# Replacements in a nanobody against the BRX1 Brix domain

The target was the Brix domain of ribosome biogenesis protein BRX1 homolog from Drosophila melanogaster.

Target sequence: QRVLVFSARGISHRDRHLMKDIKTLMPHHRPESKMERSKTLSVVNEMCEMKHCNKAMLFEGRRKRDLYMWISNTSGSTGPSAKFLIENIHTMAELKMTGNCLRGSRPLLSFDSKFDELPHLKLLKELFVQTYSVPNHHPKSQPFVDHVFTFTYLDKRIWFRNFQILSEDGGLSEVGPRYVMNPVKIFDGSFT

Starting nanobody, numbered sequentially rather than by an antibody scheme: QLQLVESGGGLVQAGGSLRLSCTASGFTLAMGWFRQGPGKEREFVASINVVIGKTYYADSVKGRFTISRDNAKNTLYLQMNSLKSEDTAVYYCAAVQYNGRLSASDLDSYDYWGKGTRVTVSS

Predicted structure:
């Protein structure tokens, strides 16, 4: 029920800010030191076992421009895993929003109806739920829901946004981060 | 660009019922109904926050109107019961798609608007 969240060496300063924002939203994460570029991705499965994680979220950069993010079910190296090109990053700081969410609170997850229709999105929905959801009995989790992660499908890309749920008048106030996941490939196994 | 298509308007006797529909061509964060009566400004009627599944109503319609949504069809409904002459208006469907700050009753929250459907309540 824990997610190893870390990067390979060479991600940009802005990419590290995104990763930090995501870690803030995931009290069930475990951090790890940067992975050397020389290592094969399968080593992440061993790192997860050593750190008692059953999911991984790995950020890797390419040519100091492109950011890729992997999400994998690493339990028993069974997969699935998915690789995304990350686009249109807006960090919490960059959005300059007034919204706030309680640290450790459990998010509501909201999915575009396409996630129940298209086969690859059905698989990704399951992976996102297992990764982004805070376990009910996690020691750092709160029983109160004060924010929502939205996953919307537009132009064959998945838009992630995070909103504070306002008690007054059915409101939402975007907190961030905001980023677009462009699916590059889905694998049957964990990083394979 | 998101398209909103309303239907279901018409002439109805006081005390009667009508059901309005609005189909959105893409995803929405929230959808709602506003109305504009003769010589009046556009006013909030009802909305649903699609993301959290909660509904909101203007005081003038509480208990008489019910908003609902078919998520698979991206279709918003407004069931209007116990209609009164003051409910006579053009009813507009509105949606929030991209706005990062929204409030159910705030016209400025809504990014996209339908053309409207006329409801006339006769005495």
């Amino acid at each position: 029920q824990r997610v190893l969240v870390f990067s390979a060496r060479g991600i940009s300063h802005r990419d590290r800010h995104l990763m930090k924002d995501i870690k803030t939203l995931m009290p069930h994460h475990r951090p790890e030191s940067k992975m050397e570029r020389s290592k094969t991705l399968s080593v992440v499965n061993e790192m997860c076992e050593m750190k008692h994680c059953n999911k991984a979220m790995l950020f890797e950069g390419r040519r100091k421009r492109d950011l890729y993010m992997w999400i994998s079910n690493t339990s028993g190296s069974t997969g699935p895993s998915a690789k995304f090109l990350i686009e249109n990053i807006h960090t919490m700081a960059e959005l300059k929003m007034t919204g706030n969410c309680l640290r450790g609170s459990r998010p509501l997850l909201s999915f575009d109806s396409k996630f129940d229709e298209l086969p690859h999105l059905k698989l990704l929905k399951e992976l996102f739920v297992q990764t982004y959801s805070v376990p009910n009995h996690h020691p750092k989790s709160q029983p109160f829901v004060d924010h929502v992660f939205t996953f919307t499908y537009l132009d064959k890309r998945i838009w992630f946004r995070n909103f504070q749920i306002l008690s007054e008048d059915g409101g939402l106030s975007e907190v961030g981060p905001r980023y677009v996941m462009n699916p590059v490939k889905i694998f049957d196994g964990s990083f394979t | 660009q998101l398209q909103l298509v309303e239907s279901g308007g018409g002439l109805v006797q006081a005390g009667g019922s009508l059901r309005l529909s609005c189909t959105a061509s893409g995803f929405t964060l929230a959808m709602g109904w506003f109305r504009q009566g003769p010589g009046k400004e556009r006013e909030f009627v009802a909305s649903i926050n699609v993301v959290i599944g909660k509904t909101y109503y203007a005081d003038s319609v509480k208990g008489r109107f019910t908003i609902s949504r078919d998520n698979a069809k991206n279709t918003l409904y407004l069931q209007m019961n116990s209609l009164k002459s003051e409910d006579t208006a053009v009813y507009y469907c509105a949606a929030v798609q991209y706005n990062g700050r929204l409030s159910a009753s705030d016209l400025d929250s809504y990014d996209y608007w339908g053309k409207g459907t006329r409801v006339t309540v006769s005495s």

All structures and binding effects described here were predicted by computation, and none should be taken as an experimental result.

## Round 1: G100T and S105R

In the starting binder, Gly100 made a backbone-to-backbone hydrogen bond with target Glu174, and Ser105 hydrogen-bonded to target Asp169. With G100T and S105R in place, the binder was predicted to outbind the start, and it became the reference for subsequent replacements.

Thr100 kept the backbone bond and also packed against Glu174, while Arg105 formed a salt bridge with Asp169. Either the packing or the charge pairing could have helped, but the two were not tested separately.

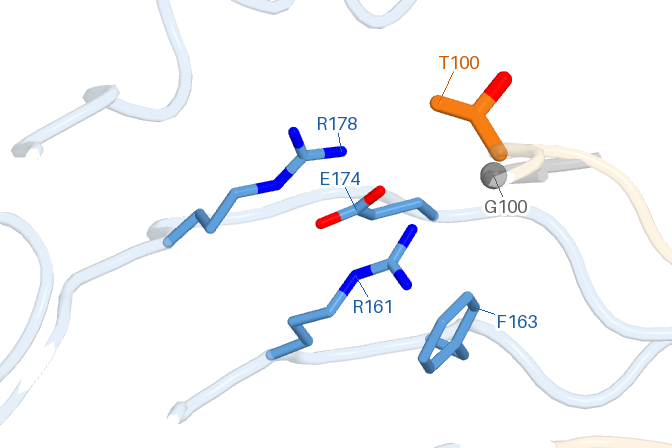
G100T beside target Arg161, Phe163, Glu174 and Arg178, with the old side chain gray, the new one orange and target residues blue. Throughout, dashed lines are the polar contacts of just the one model drawn; the text follows the consensus of the predictions, so the two can differ.

## Round 2: Y98P

Binder Tyr98 lay against target Trp159 and hydrogen-bonded through its backbone to target Arg161. The binder bearing Y98P was predicted to stick far worse than the reference.

It could not be placed reliably on the target. Proline removes the aromatic ring and restricts the backbone, and either change may have upset the binding loop.

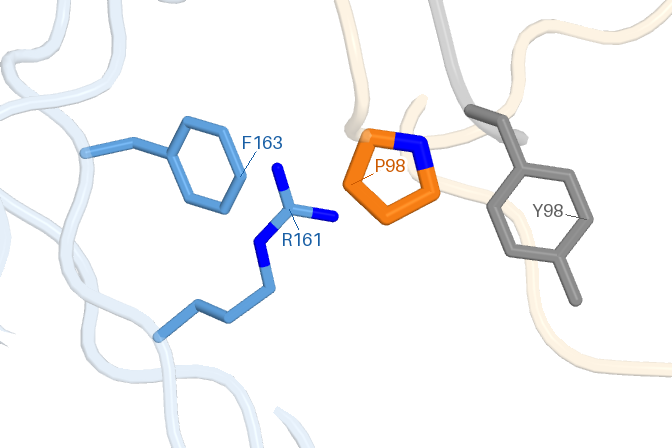
Y98P near target Arg161 and Phe163, with the old binder laid onto the new pose.

## Round 3: N99L

Binder Asn99 reached target Arg161 through a backbone hydrogen bond. N99L amounted to a large downgrade in predicted binding.

The bond survived, although binder Tyr56 shifted from target Asp169 to Gly170. The local contacts did not explain the loss; perhaps a hydrophobic side chain was poorly suited to a position facing solvent.

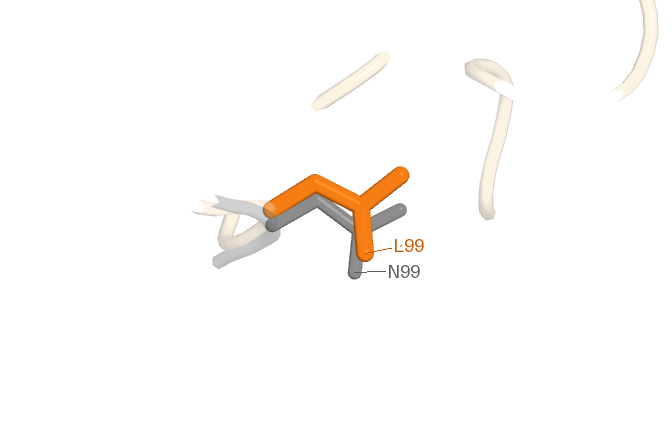
N99L, with no target residue close enough to be drawn.

## Round 4: Y56A

Binder Tyr56 rested on target Asp169 and hydrogen-bonded to its backbone. Cutting it back to alanine lowered the computed affinity.

Ala56 still touched Asp169 but lost the hydrogen bond. Binder Lys54 now leaned on target Asp169 and Gly170, apparently without making up for the missing tyrosine.

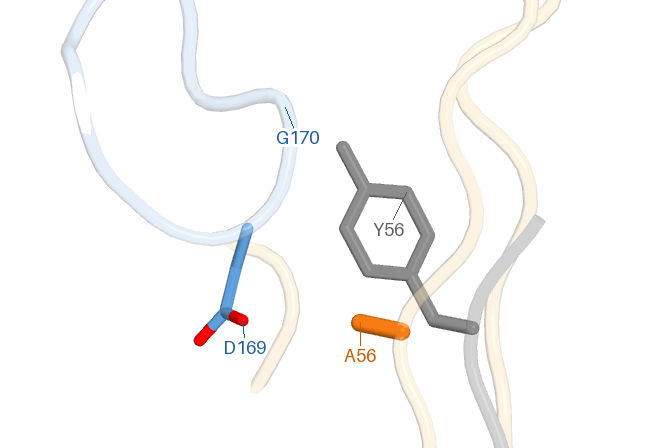
Y56A beside target Asp169 and Gly170.

## Round 5: Y56N

The same Tyr56, with its hold on target Asp169, was next exchanged for asparagine. With Y56N in place, the modelled binder underperformed the reference.

Asn56 only grazed Asp169, and binder Leu102 lost its packing against target Leu172. Polarity alone seemed insufficient, suggesting that tyrosine's reach and broad ring mattered.

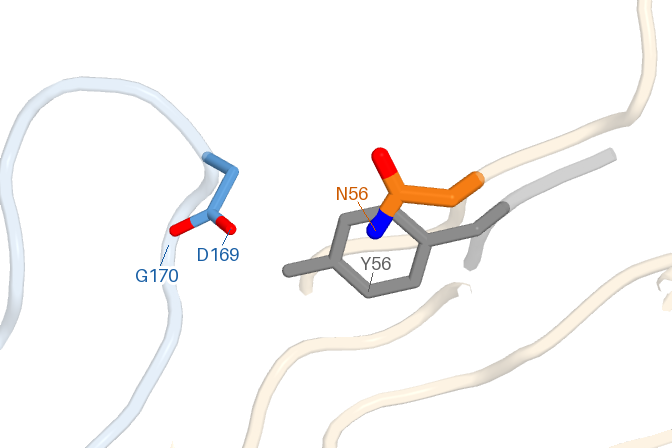
Y56N beside target Asp169 and Gly170.

## Round 6: F27Q

Binder Phe27 covered Thr152 and Leu154 on a target strand. The F27Q binder was expected to hold the target far more weakly than the reference.

Gln27 gave up both contacts and lay against target Asp112 instead. A flexible amide was probably a poor substitute for a ring on that largely nonpolar patch.

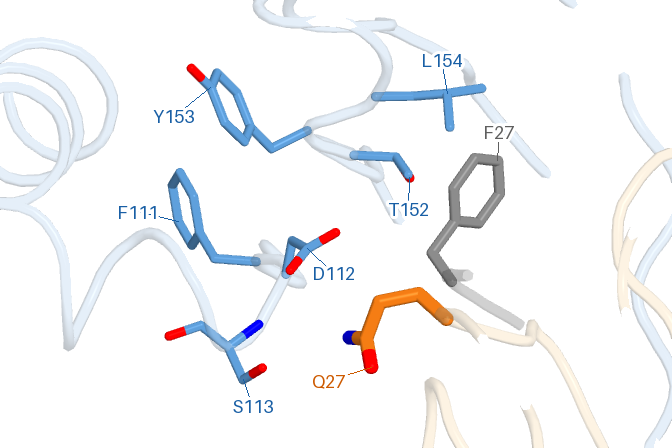
F27Q among target Asp112, Thr152, Leu154 and their neighbours.

## Round 7: L29Y

Binder Leu29 sat against target Phe163. L29Y was roughly neutral for predicted binding, so the reference kept leucine.

Tyr29 retained Phe163, touched target Thr150, Thr152 and Arg161, and hydrogen-bonded to Thr150 and Arg161. Meanwhile binder Phe27 lost target Leu154. That loss, or the cost of burying polar groups, may have offset the added contacts.

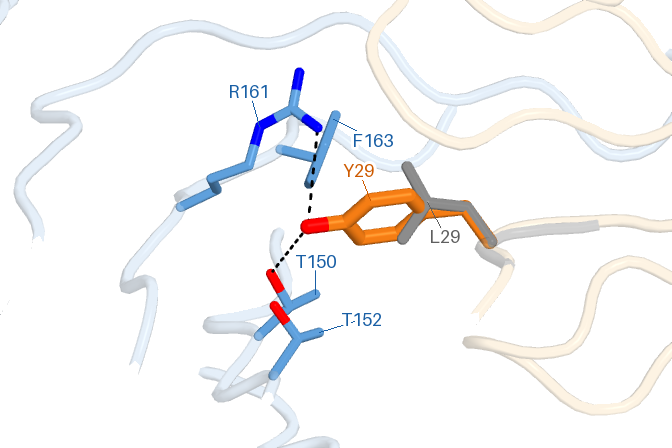
L29Y with target Thr150, Thr152, Arg161 and Phe163.

## Round 8: L29A

Leu29, the binder's contact with target Phe163, was then shortened to alanine. This sharply reduced the computed affinity.

No dependable bound arrangement emerged. Since tyrosine had been tolerated, the position probably needed enough bulk to reach Phe163.

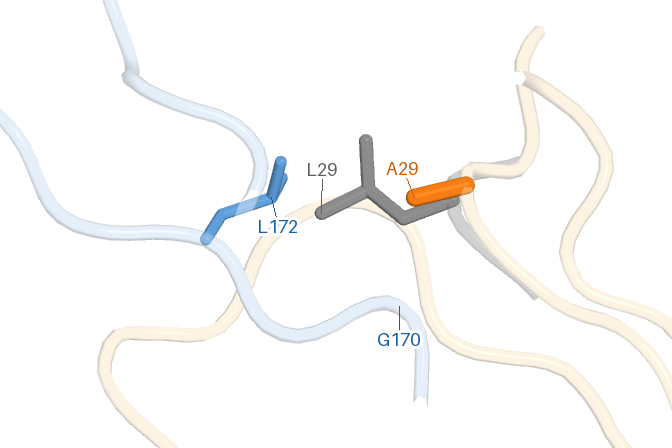
L29A near target Gly170 and Leu172, with the old binder laid onto the new pose.

## Round 9: T100K

Binder Thr100 both packed against target Glu174 and bonded to its backbone. With T100K in place, predicted binding fell short of the reference.

Lys100 kept the backbone bond but lost the packing and formed no salt bridge. Compact threonine seemed to fit better, and nearby target Arg161 and Arg178 may have disfavoured another positive charge.

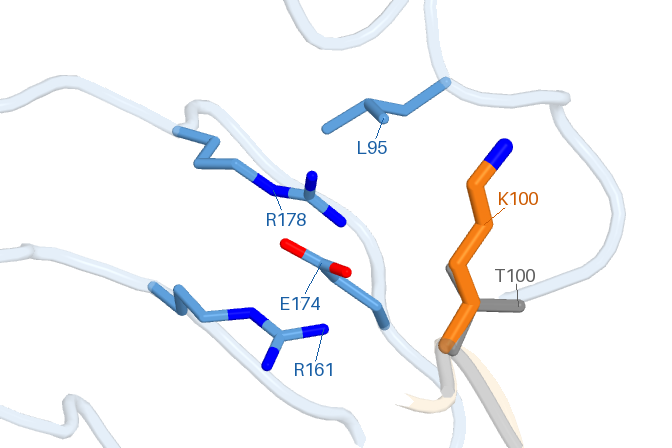
T100K with target Leu95, Arg161, Glu174 and Arg178.

## Round 10: V51I

Binder Val51 nestled among target Val148, Thr150 and Leu172. The binder carrying V51I was computed to stick much less well than the reference.

Ile51 kept Val148 and Leu172 but traded Thr150 for target Ser110, and contacts shifted at binder Phe27, Ile52 and Tyr56. The site may have been too tight to accept an extra carbon without reseating the binder.

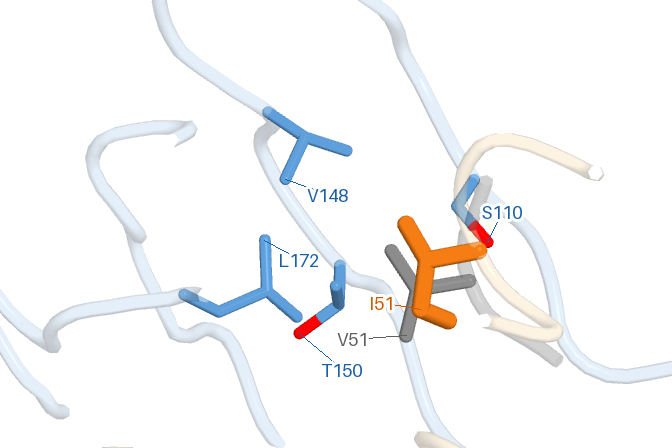
V51I among target Ser110, Val148, Thr150 and Leu172.

## Round 11: I52V

In the reference, binder Ile52 touched target Gly170. I52V counted as a neutral replacement for modelled binding and was not carried forward.

Val52 met target Ile165 instead. Ile52 had often switched partners in earlier rounds, so this site was probably loose enough for either branched side chain.

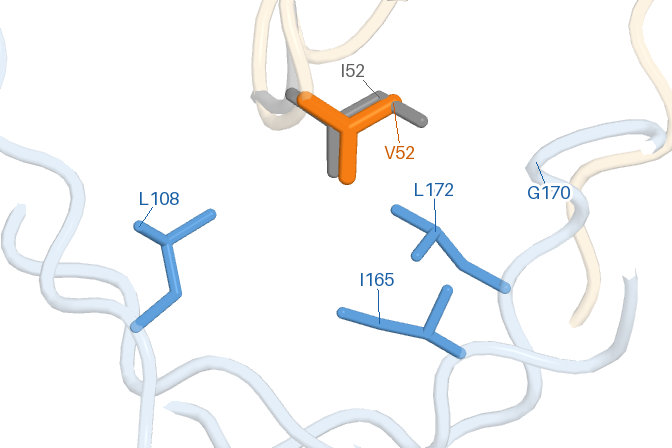
I52V with target Leu108, Ile165, Gly170 and Leu172.

## Round 12: K54F

Binder Lys54 made only glancing contact with target Asp169. K54F left predicted affinity about where it was, and lysine stayed.

Phe54 settled against target Gly170, but this apparently peripheral contact offered little net benefit.

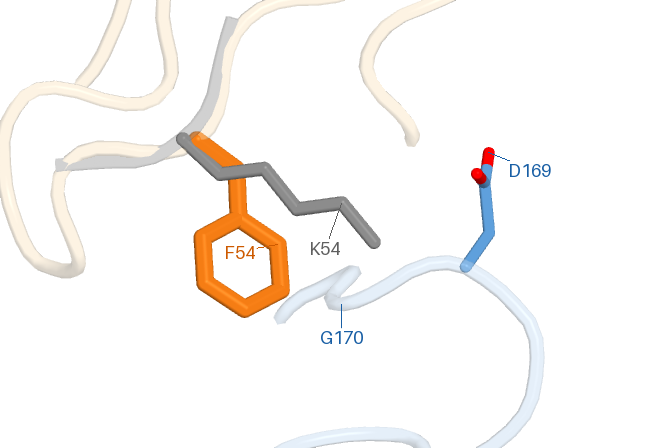
K54F beside target Asp169 and Gly170.

## Round 13: N99R

Binder Asn99, bonded through its backbone to target Arg161, was this time replaced by arginine. With N99R in place, the binder slightly outbound the reference in the prediction and took over that role.

Arg99 kept the same bond and added no side-chain contact. Elsewhere, binder Asn49 gained packing against target Leu172, and binder Ile52 moved onto target Leu108 and Ile165. Any benefit was probably indirect, with arginine tolerating solvent better than leucine had.

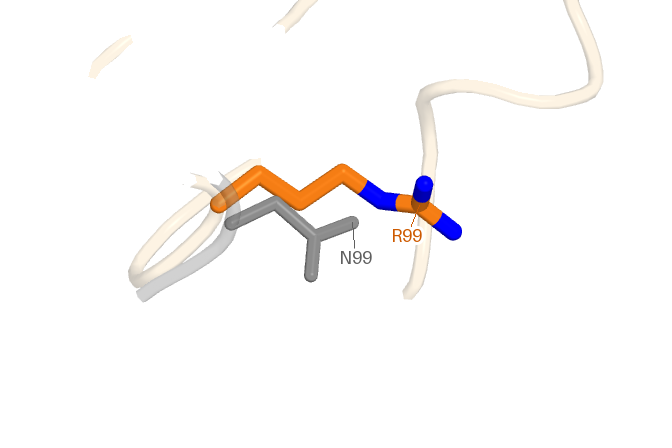
N99R, with no target residue near enough to show.

## Round 14: N49I

Binder Asn49 hydrogen-bonded to the backbone of target Gly170 and touched target Leu172. The binder bearing N49I was predicted to stick slightly better, and it became the reference.

Ile49 gave up the hydrogen bond and packed against target Gly171 and Leu172, while binder Val51 lost target Val148 and Leu172. Nonpolar packing at position 49 may have narrowly outweighed those losses.

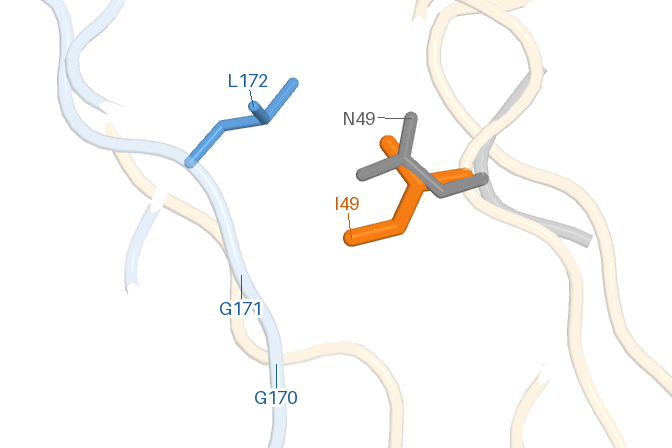
N49I with target Gly170, Gly171 and Leu172.

## Round 15: Y56I and A104Y

Binder Tyr56 and Ala104 both rested on target Gly170, and Ala104 also shared a backbone hydrogen bond with it. Together, Y56I and A104Y were a major downgrade to computed binding.

Ile56 touched target Asp169, and Tyr104 spread across target Gly170, Gly171 and Leu172 without the backbone bond. Binder Arg99 and Thr100 also lost their bonds to target Arg161 and Glu174. The bulky Tyr104 may have levered the loop away, but removing Tyr56 had been costly before, so neither replacement could be blamed alone.

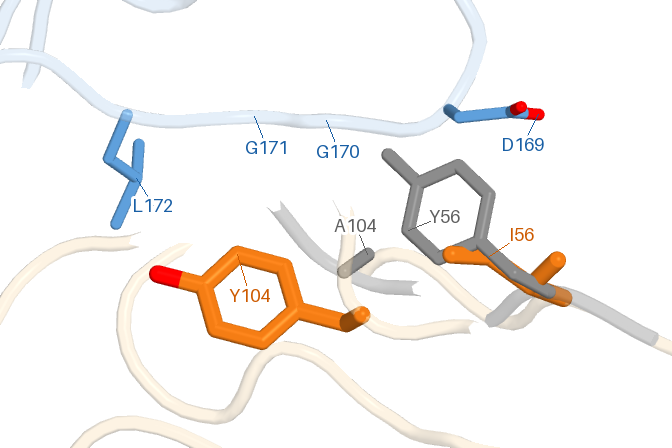
A104Y and Y56I with target Asp169, Gly170, Gly171 and Leu172.

## Round 16: R99D

Binder Arg99 engaged target Arg161 only through its backbone. Reversing the charge with R99D kept predicted affinity essentially unchanged, and arginine was retained.

Asp99 preserved that bond. Taken with the asparagine and leucine results, this suggested that polarity mattered here more than the sign of the charge.

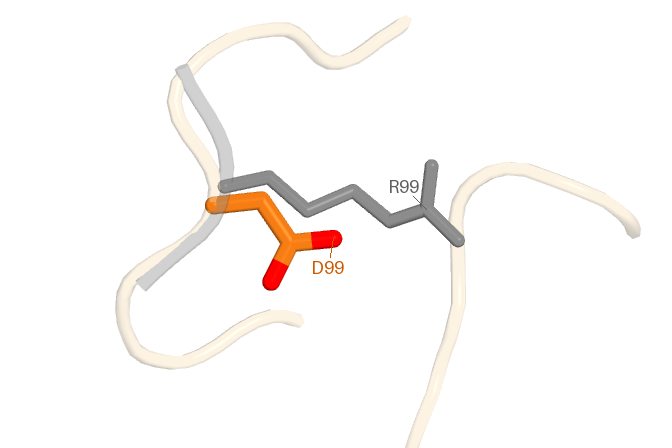
R99D, with no target residue within drawing distance.

## Round 17: K54L

Binder Lys54 had no persistent target contact in this reference. With K54L in place, the binder was predicted to match the reference, which stayed as it was.

Leu54 found no steady partner either, consistent with a position at the edge of the interface.

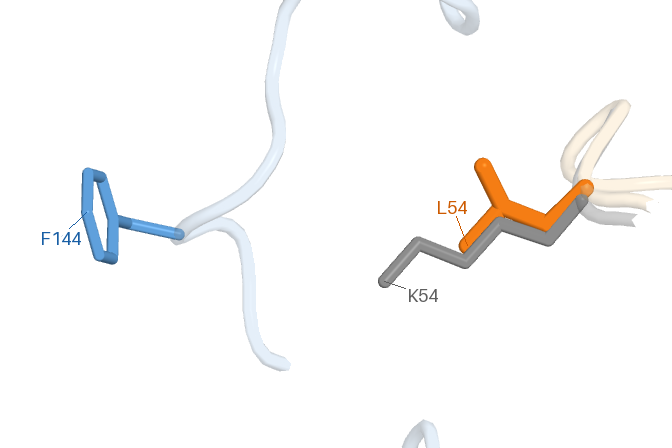
K54L with target Phe144.

## The resulting design

The best design came from round 14 and carried N49I, N99R, G100T and S105R. Its predicted binding was far better than that of the start, and its interface was modelled with confidence.

Final sequence: QLQLVESGGGLVQAGGSLRLSCTASGFTLAMGWFRQGPGKEREFVASIIVVIGKTYYADSVKGRFTISRDNAKNTLYLQMNSLKSEDTAVYYCAAVQYRTRLSARDLDSYDYWGKGTRVTVSS

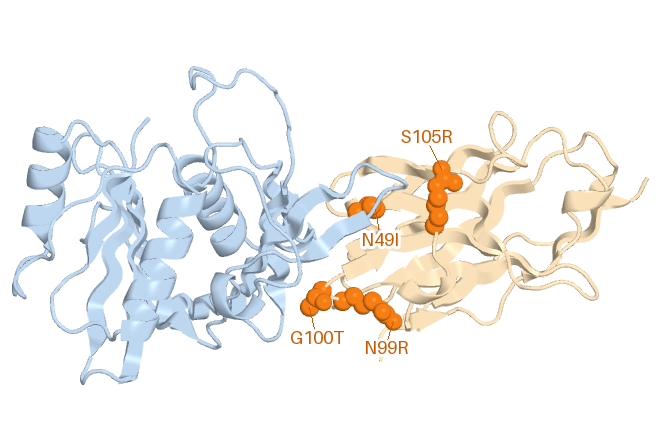
The whole final complex, with the target pale blue, the binder pale orange and side chains that differ from the start as orange spheres.

## What this target wants from a binder

The predictions favoured nonpolar cover over the target's strands. On the binder, that meant Phe27 against target Thr152, a large residue at 29 against target Phe163 and, by a small margin, Ile49 against target Gly171 and Leu172. Position 51 preferred valine to isoleucine, whereas 52 accepted either. Tyrosine was favoured at 56, beside the target's Asp169–Gly170 loop.

They also favoured a binder loop anchored by its backbone: Tyr98 and Arg99 to target Arg161, Thr100 to Glu174, Leu102 to Leu172, and Ala104 to Gly170. Position 99 did best with a polar side chain of either charge. Thr100 and Arg105 were favoured as a pair, although the Arg105 salt bridge was absent from the final model. Position 54 was indifferent to the replacements tried.

The models argued against proline at 98, leucine at 99, lysine at 100, glutamine at 27, and smaller residues at 29 or 56. Bulk at 104 was suspect, though never tested alone. Added contacts did not by themselves improve predicted binding, and preserving the existing fit appeared to matter more.